# Tuning a nanobody against a Paenibacillus peptidase

The target is a peptidase from Paenibacillus sp. Soil787, possibly a single domain of it: MDYIDITSENPQILYDYPIVCIFGGDPFYLLDEIKKAKVDDILIDIKERGGSIVMGHSSGAAVLGKTIIHANILHPEWNNIGLADFDAIGIIQEIILPHHNRYHGREQTLVDLEMKENIKLTRIEDGHYLVI

The starting binder is a 124-residue nanobody: QVQLQESGGGLVQAGGSLRLSCAASGRTLSINTMGWFRQAPGKEREFVATVDWLDGSTVYADFVKGRFTLSRDNAKNMVYLQMNSLKPEDTAVYYCGATLFSISVSGSGAPYYWGQGTQVTVSS

This is the structural model for those sequences.
């Protein structure tokens, strides 16, 4: 088995694998589905036990952090499901901004967001993974 | 979980143009990337162009530089490939492909869902 569809498969099988990597596009839909399936509890437990690597790419990296509030502020039009609780998985206490290279010429917008919300964004470029 | 349907292929003379369309249906909220690949007889499937479904960023293969343009319509779950200045070397079956959000347990990248393909034939 190369991947798991948590919308229809039992997420408990994640305990059996040495590498678990989250891929995603819409961070609001992804986070909502993760929490519905309690995959966040499983991933935290896997990390605490040790012996497995948890990774995230793109929105999958963002949801591993503390919150995705920055995604809603920067791109409210992406929130098609109307997610209201932006607390993320929280395996890492950083706030992850993936695709930072796509903000070329807009770095001041990110700095202004950090100041207004009193947060620090951990910036990740295209092609890079968050590894925990 | 997502179905992809290509259209717009056909026979065209070298130097000509075609516009391919791909419609997505099913679990379209899960779409991560969408785009085009092609496969000529006896060759492996090769990347042509993709778009990030969320922010619209596009990536093109080097060989299509300036000749092909990818566009999308998120409201209709459609992608389009405008192919100009076609050459006989562009003859292939063109496949629409999409990735969805997924959790990988093998270290592999996200799996692709494929359409059935549409034939493009460029005559000299």
């Amino acid at each position: 088995m190369d991947y798991i569809d948590i919308t229809s498969e039992n997420p408990q099988i994640l305990y059996d694998y040495p590498i678990v990597c989250i891929f995603g596009g819409d961070p609001f839909y992804l986070l909502d589905e993760i929490k519905k399936a309690k995959v966040d509890d499983i991933l935290i437990d896997i990390k605490e036990r040790g012996g497995s690597i948890v990774m995230g790419h793109s929105s999958g990296a963002a949801v591993l952090g503390k919150t995705i509030i920055h995604a809603n502020i920067l791109h409210p039009e992406w929130n098609n499901i109307g997610l209201a609780d932006f607390d993320a998985i929280g395996i890492i206490q950083e706030i992850i901004l993936p695709h930072h290279n796509r903000y070329h010429g807009r770095e001041q917008t990110l700095v202004d967001l950090e100041m207004k919300e009193n947060i620090k964004l951990t910036r990740i470029e295209d092609g890079h993974y968050l590894v925990i | 979980q997502v179905q992809l349907q290509e259209s717009g292929g056909g026979l065209v003379q070298a130097g000509g143009s075609l516009r391919l369309s791909c419609a997505a249906s099913g679990r379209t909220l899960s779409i991560n990337t969408m785009g085009w690949f092609r496969q000529a007889p006896g060759k492996e499937r090769e990347f042509v162009a993709t778009v990030d479904w969320l922010d619209g960023s596009t990536v093109y293969a080097d060989f299509v530089k300036g000749r092909f343009t990818l566009s999308r319509d998120n409201a209709k779950n459609m992608v389009y490939l405008q192919m100009n200045s076609l050459k006989p070397e562009d003859t292939a079956v063109y496949y629409c492909g999409a990735t969805l959000f997924s959790i990988s347990v093998s270290g592999s990248g996200a799996p692709y869902y494929w359409g059935q393909g549409t034939q493009v034939t460029v005559s000299s």

The site has two neighboring parts. The nanobody's CDR3 loop runs between the target's N-terminal segment and the strand carrying Cys21 and Phe23, making backbone hydrogen bonds to both. CDR1 and CDR2 reach across the target's Gly24–Asp26 loop and the helical residues Tyr29, Trp78 and Arg102.

All structures and binding effects here are computed, not measured. Residues are numbered sequentially along each chain, without an antibody numbering scheme. Every mutation is in the binder, and each mutant is built on, and compared with, the best design so far.

## 1. What does Leu54Tyr/Ser104Leu do?

The pair is predicted to weaken binding greatly. Leu54, in CDR2, rests against the target's Gly25, Asp26 and Trp78, while Ser104, in CDR3, touches target Phe23 and forms a backbone hydrogen bond with Cys21. The mutant has no reliable pose. Both replacements are bulkier, so crowding is plausible, but either could be responsible.

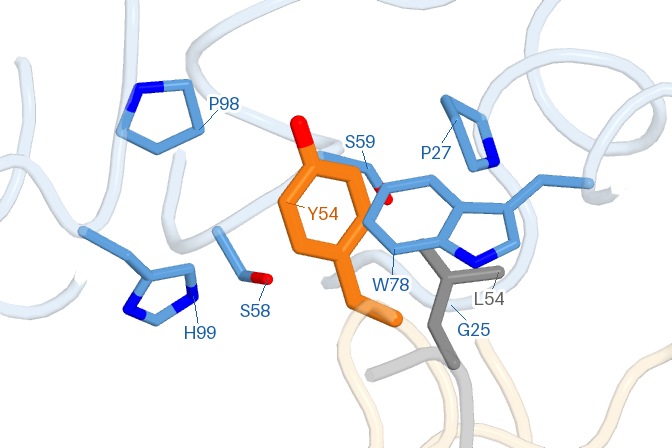
Leu54Tyr near target Gly25, Trp78 and His99, with the old side chain in gray, the new one in orange and target residues in blue. The close-ups each come from a single predicted structure, whose polar contacts are dashed; the text follows the consensus of the predictions, so the two can differ.

## 2. How does Ser102Asn/Ser106Asn compare?

It ranks about the same and is not carried forward. In CDR3, Asn102 keeps the backbone hydrogen bond to target Phe23 and adds packing against Tyr3. Asn106 still touches target Asp2 and now hydrogen-bonds to it. The additions bring no net gain, perhaps because polar groups must give up water to make such contacts.

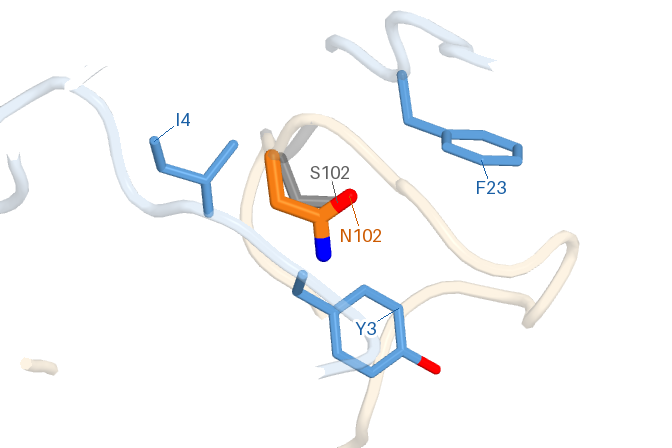
Ser102Asn with target Tyr3, Ile4 and Phe23.

## 3. What happens with Leu54Met?

This mutant ranks worse. Methionine preserves leucine's packing on target Gly25, Asp26 and Trp78, along with the backbone hydrogen bond to Trp78. The losses appear elsewhere: the binder's Arg27 gives up its hydrogen bond to target Tyr29, and its Phe101 leaves target Glu33. The longer, more flexible side chain may shift how the binder sits in this design.

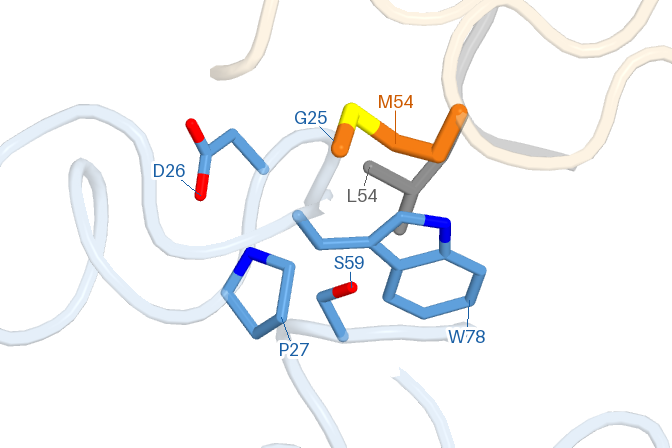
Leu54Met with target Gly25, Asp26 and Trp78.

## 4. What about Ser30Thr?

Ser30Thr is predicted to improve binding, making this the best design so far. The CDR1 serine only grazes the target's Tyr29, whereas threonine packs against it. Threonine keeps the hydroxyl and adds a methyl group, which probably supplies a little nonpolar surface for the aromatic ring to rest on.

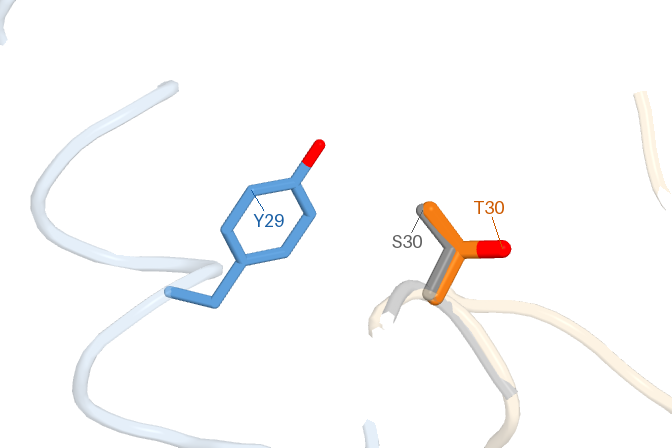
Ser30Thr beside target Tyr29.

## 5. What does Ala110Trp do?

By the model, this mutant is much less likely to bind. Ala110, in CDR3, lies against target Phe23. Tryptophan keeps that contact and reaches target His57, while the binder's Ile103 picks up target Leu14. These added contacts do not explain the decline, though fitting so large a ring in alanine's place could strain the loop.

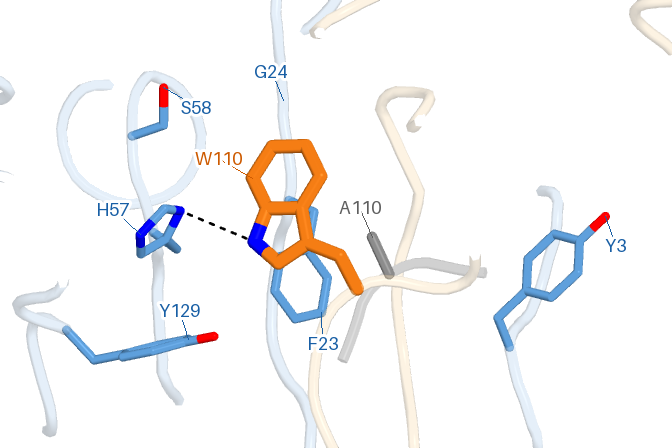
Ala110Trp with target Tyr3, Phe23 and His57.

## 6. How does Val105Asn fare?

It is predicted to impair binding. Val105, in CDR3, packs against the target's Asp2, Ile4 and Tyr17. Asparagine retains the backbone pairing with Asp2 and adds another hydrogen bond to that residue's backbone, but loses Ile4. Nearby, the binder's Ser104 leaves target Phe23 and its Ser106 leaves target Asp2, although its Ile103 gains target Leu14. An extra hydrogen bond seems a poor trade for valine's hydrophobic fit.

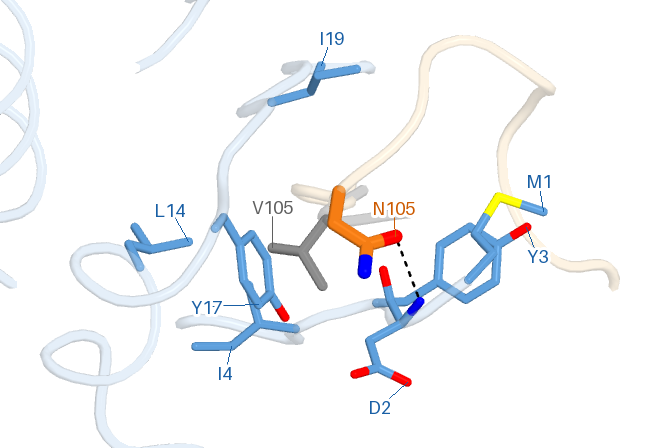
Val105Asn with target Asp2, Ile4 and Tyr17.

## 7. What is the effect of Leu54Arg?

The mutant ranks far worse, and the model cannot place it with confidence. With target Asp26 next door, a positive charge might look attractive. But leucine also packs on the target's Gly25 and Trp78, and a long, charged side chain may be hard to accommodate on that patch.

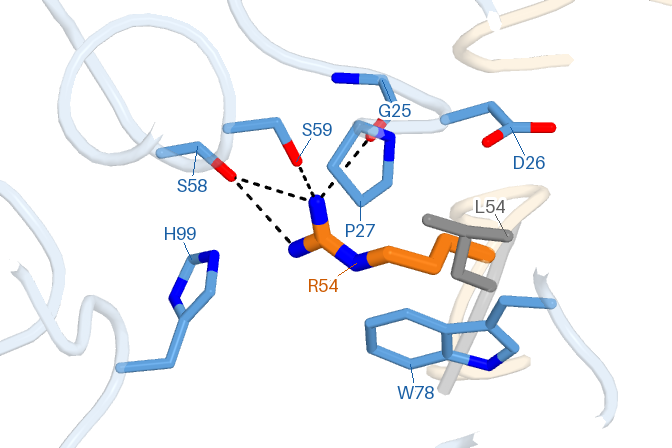
Leu54Arg with target Gly25, Asp26, Trp78 and His99.

## 8. What comes of Leu54Met/Ser102Thr?

Together these are predicted to strengthen binding, and both join Thr30 in the best design so far. Met54 makes the same contacts as leucine. Thr102 keeps the backbone hydrogen bond to target Phe23 and now packs against that residue too, while the binder's Phe101 gains contact with target Ile6.

Since Leu54Met ranks worse in mutant 3, threonine is the tempting explanation. That comparison lacks Thr30, however, and Ser102Thr is never tested alone, so the gain belongs to the pair.

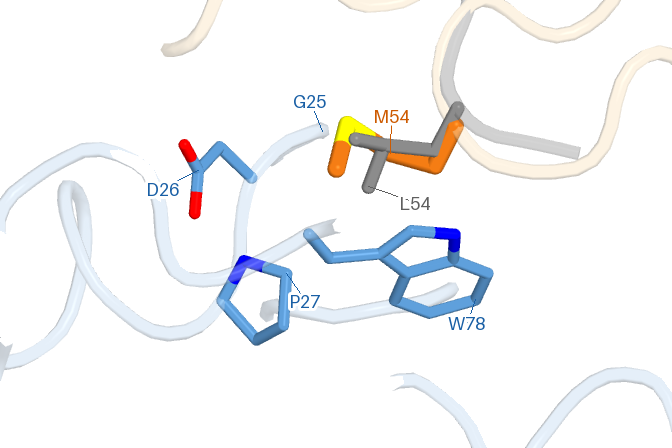
Leu54Met with target Gly25, Asp26, Pro27 and Trp78.

## 9. What does Thr102Glu/Ile103Tyr do?

Predicted binding weakens sharply, and no dependable pose emerges. The original residues form backbone hydrogen bonds in the middle of CDR3, Thr102 with target Phe23 and Ile103 with target Ile4. Ile103 also packs on target Ile6. A charge or a large ring could disrupt this largely nonpolar stretch, and the two effects cannot be separated.

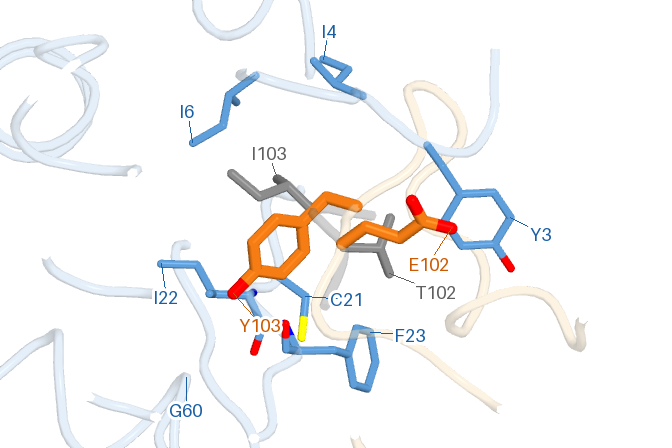
Thr102Glu/Ile103Tyr laid onto the earlier design's pose, with target Ile4, Ile6 and Phe23.

## 10. How does Ser104Gln/Pro111Gly compare?

It ranks far worse. Ser104 packs against the target's Tyr3 and Phe23 while pairing with the Cys21 backbone, and Pro111, later in CDR3, also rests on Tyr3. The mutant's placement is too uncertain to read contacts from. Glutamine may be too long for serine's space, or glycine may loosen a loop that proline holds in shape.

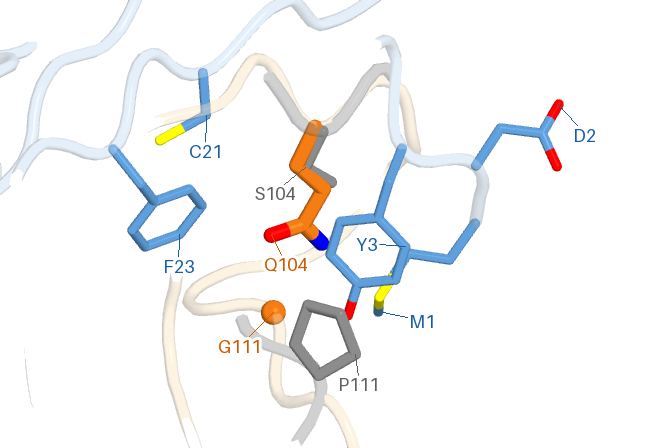
Ser104Gln/Pro111Gly with target Tyr3, Cys21 and Phe23.

## 11. What happens with Leu29Ser?

This mutation is predicted to impair binding severely. The binder's Leu29, in CDR1, packs against the target's Tyr29, but serine merely brushes that residue and target Asp26. The binder's Val105 also loses contact with target Met1. Leucine's hydrophobic bulk probably matters for covering the tyrosine, and may help support CDR1 itself.

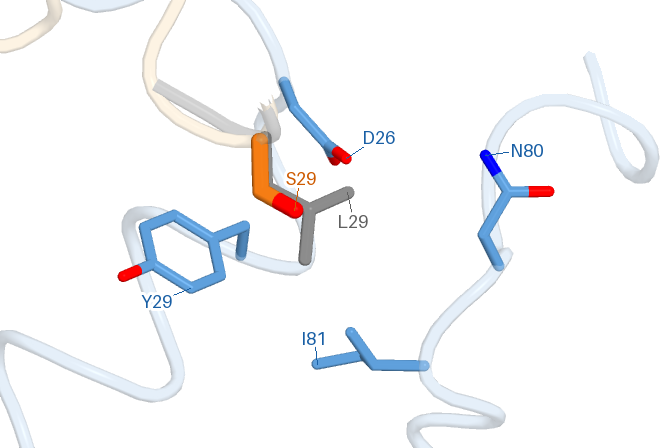
Leu29Ser with target Asp26, Tyr29, Asn80 and Ile81.

## 12. What about Ile103Val/Ser104Asn?

The model finds this mutant much less likely to bind and offers no trustworthy pose. Valine trims a carbon from the side chain that touches target Ile6, while asparagine enlarges the one against target Tyr3 and Phe23. Both changes are modest, which suggests that at least one of these positions demands a close fit.

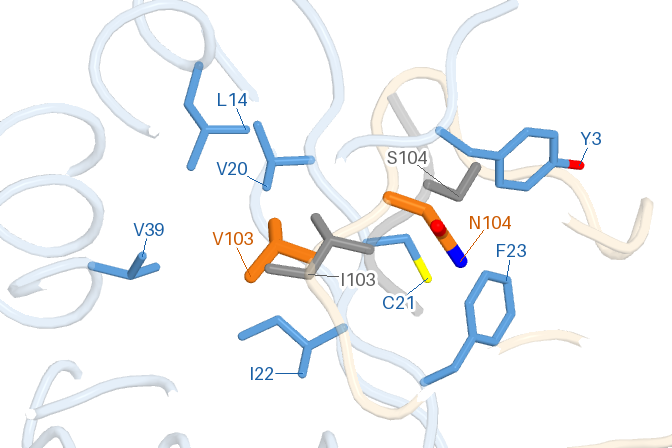
Ile103Val/Ser104Asn with target Tyr3, Cys21, Ile22 and Phe23.

## 13. What does Thr102Leu do?

On its own, it is predicted to weaken binding drastically, leaving the binder without a convincing placement. Threonine both packs on target Phe23 and pairs with its backbone, so more hydrophobic surface might seem welcome. Yet the similarly sized asparagine is tolerated in mutant 2, so bulk alone is an unlikely explanation. Leucine's shape or lack of a polar group may be the problem.

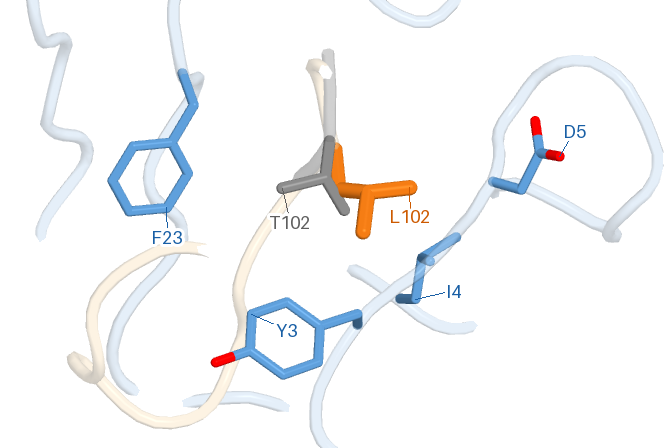
Thr102Leu with target Tyr3, Ile4, Asp5 and Phe23.

## 14. How does Ile103Ser/Ala110Ile fare?

It ranks far worse, with no pose the model can settle on. Serine removes most of the hydrophobic side chain that meets target Ile6, and isoleucine adds bulk where alanine meets target Phe23. The latter echoes Ala110Trp, but lost packing at position 103 could matter just as much.

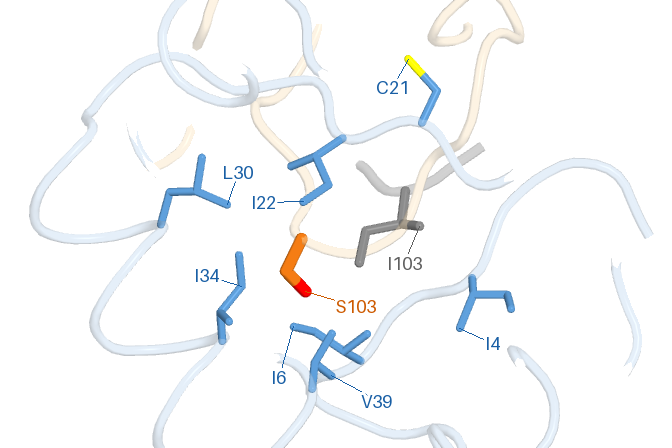
Ile103Ser laid onto the earlier design's pose, with target Ile4, Ile6, Ile22 and Leu30.

## 15. What is the effect of Phe101Gln?

Phe101Gln is predicted to strengthen binding and is carried into the best design so far. The CDR3 phenylalanine packs on the target's Ile6, Tyr29 and Leu30. Glutamine keeps the last two, adds target Gly24 and hydrogen-bonds to target Glu33. The binder's Arg27 also gains a salt bridge to Glu33, while both Gln101 and Ile103 lose touch with target Ile6.

This patch mixes nonpolar and acidic surfaces. Glutamine probably suits it because its carbon stem can pack while its amide gives the glutamate a partner.

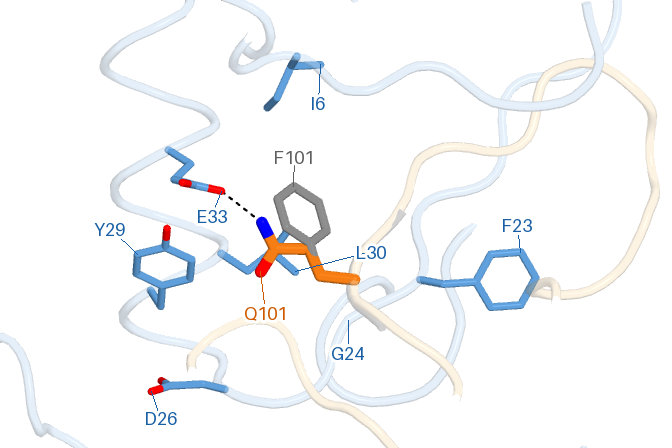
Phe101Gln with target Gly24, Tyr29, Leu30 and Glu33.

## 16. What comes of Met54Phe?

The mutant is far less likely to bind, by the model. Phenylalanine retains the packing on target Gly25, Asp26 and Trp78 and the backbone hydrogen bond to Trp78. The only loss is between the binder's Val105 and target Met1, which hardly explains so large a drop. A rigid ring may fit less comfortably here than leucine or methionine.

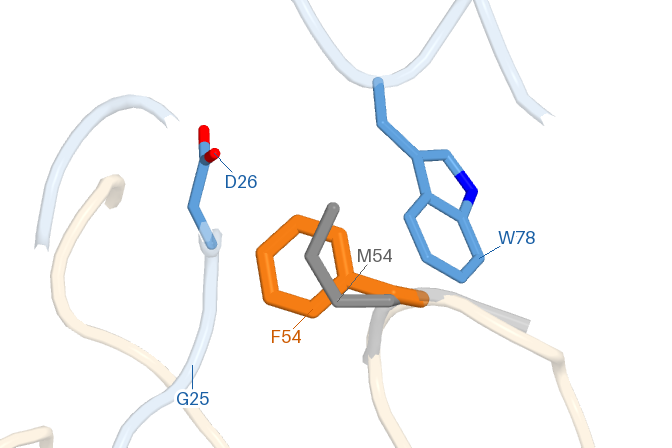
Met54Phe with target Gly25, Asp26 and Trp78.

## 17. What does Asn32Gln/Asp55Thr do?

The pair ranks worse. In CDR1, Gln32 keeps the packing on target Gly24 and Gly25 and adds a hydrogen bond to the Gly24 backbone, while the binder's Leu29 gains target Asn80. In CDR2, Thr55 still touches target Trp78 and Arg102, but aspartate's salt bridge to that arginine becomes a hydrogen bond. Losing the charge pairing is a plausible cause, though neither mutation is tested alone.

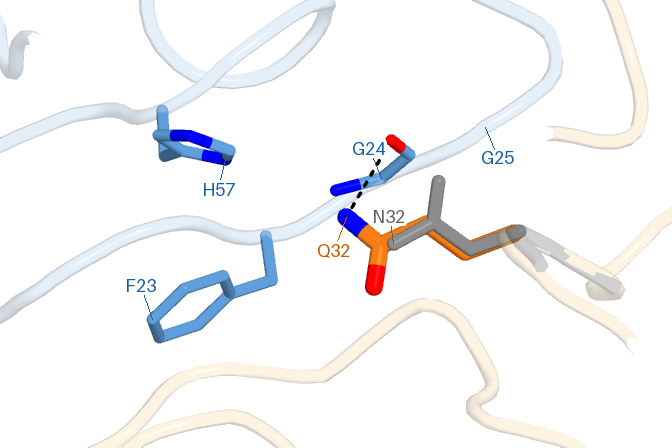
Asn32Gln with target Phe23, Gly24, Gly25 and His57.

## What the target wants from a binder

The best design overall is Ser30Thr/Leu54Met/Phe101Gln/Ser102Thr, which ranks far better than the start and has a confidently predicted interface: QVQLQESGGGLVQAGGSLRLSCAASGRTLTINTMGWFRQAPGKEREFVATVDWMDGSTVYADFVKGRFTLSRDNAKNMVYLQMNSLKPEDTAVYYCGATLQTISVSGSGAPYYWGQGTQVTVSS

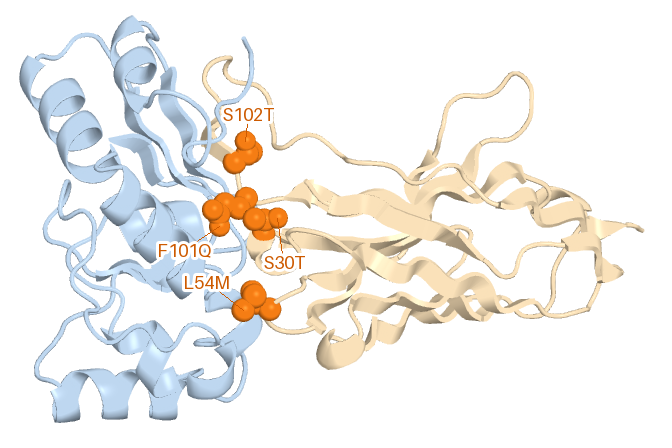
The final complex, with the target in pale blue, the binder in pale orange and the side chains that differ from the start as orange spheres.

The predictions favor a CDR3 whose residues 102–105 pair by backbone hydrogen bonds with the target's Phe23, Ile4, Cys21 and Asp2. Their preferred side chains are compact: threonine at 102, isoleucine at 103, serine at 104 and valine at 105, supported by Ala110 and Pro111. Positions 103, 104 and 111 change only in double mutants, so their individual needs are less certain.

Around that core, the model favors Leu29 and Thr30 against the target's Tyr29, and a polar Gln101 facing target Glu33. Position 54 suits a nonaromatic, hydrophobic side chain, leucine or methionine, beside target Trp78. The final design also pairs charges, with the binder's Arg27 meeting target Asp5 and Glu33, and its Asp52 and Asp55 meeting target Arg102.

The predictions argue against rings or arginine at 54, leucine at 102, added bulk at 110, and small polar substitutes for Leu29 or Val105. Extra contacts alone are a poor guide: the modelled gains come with modest changes that preserve the backbone pairing and match the surface beside it.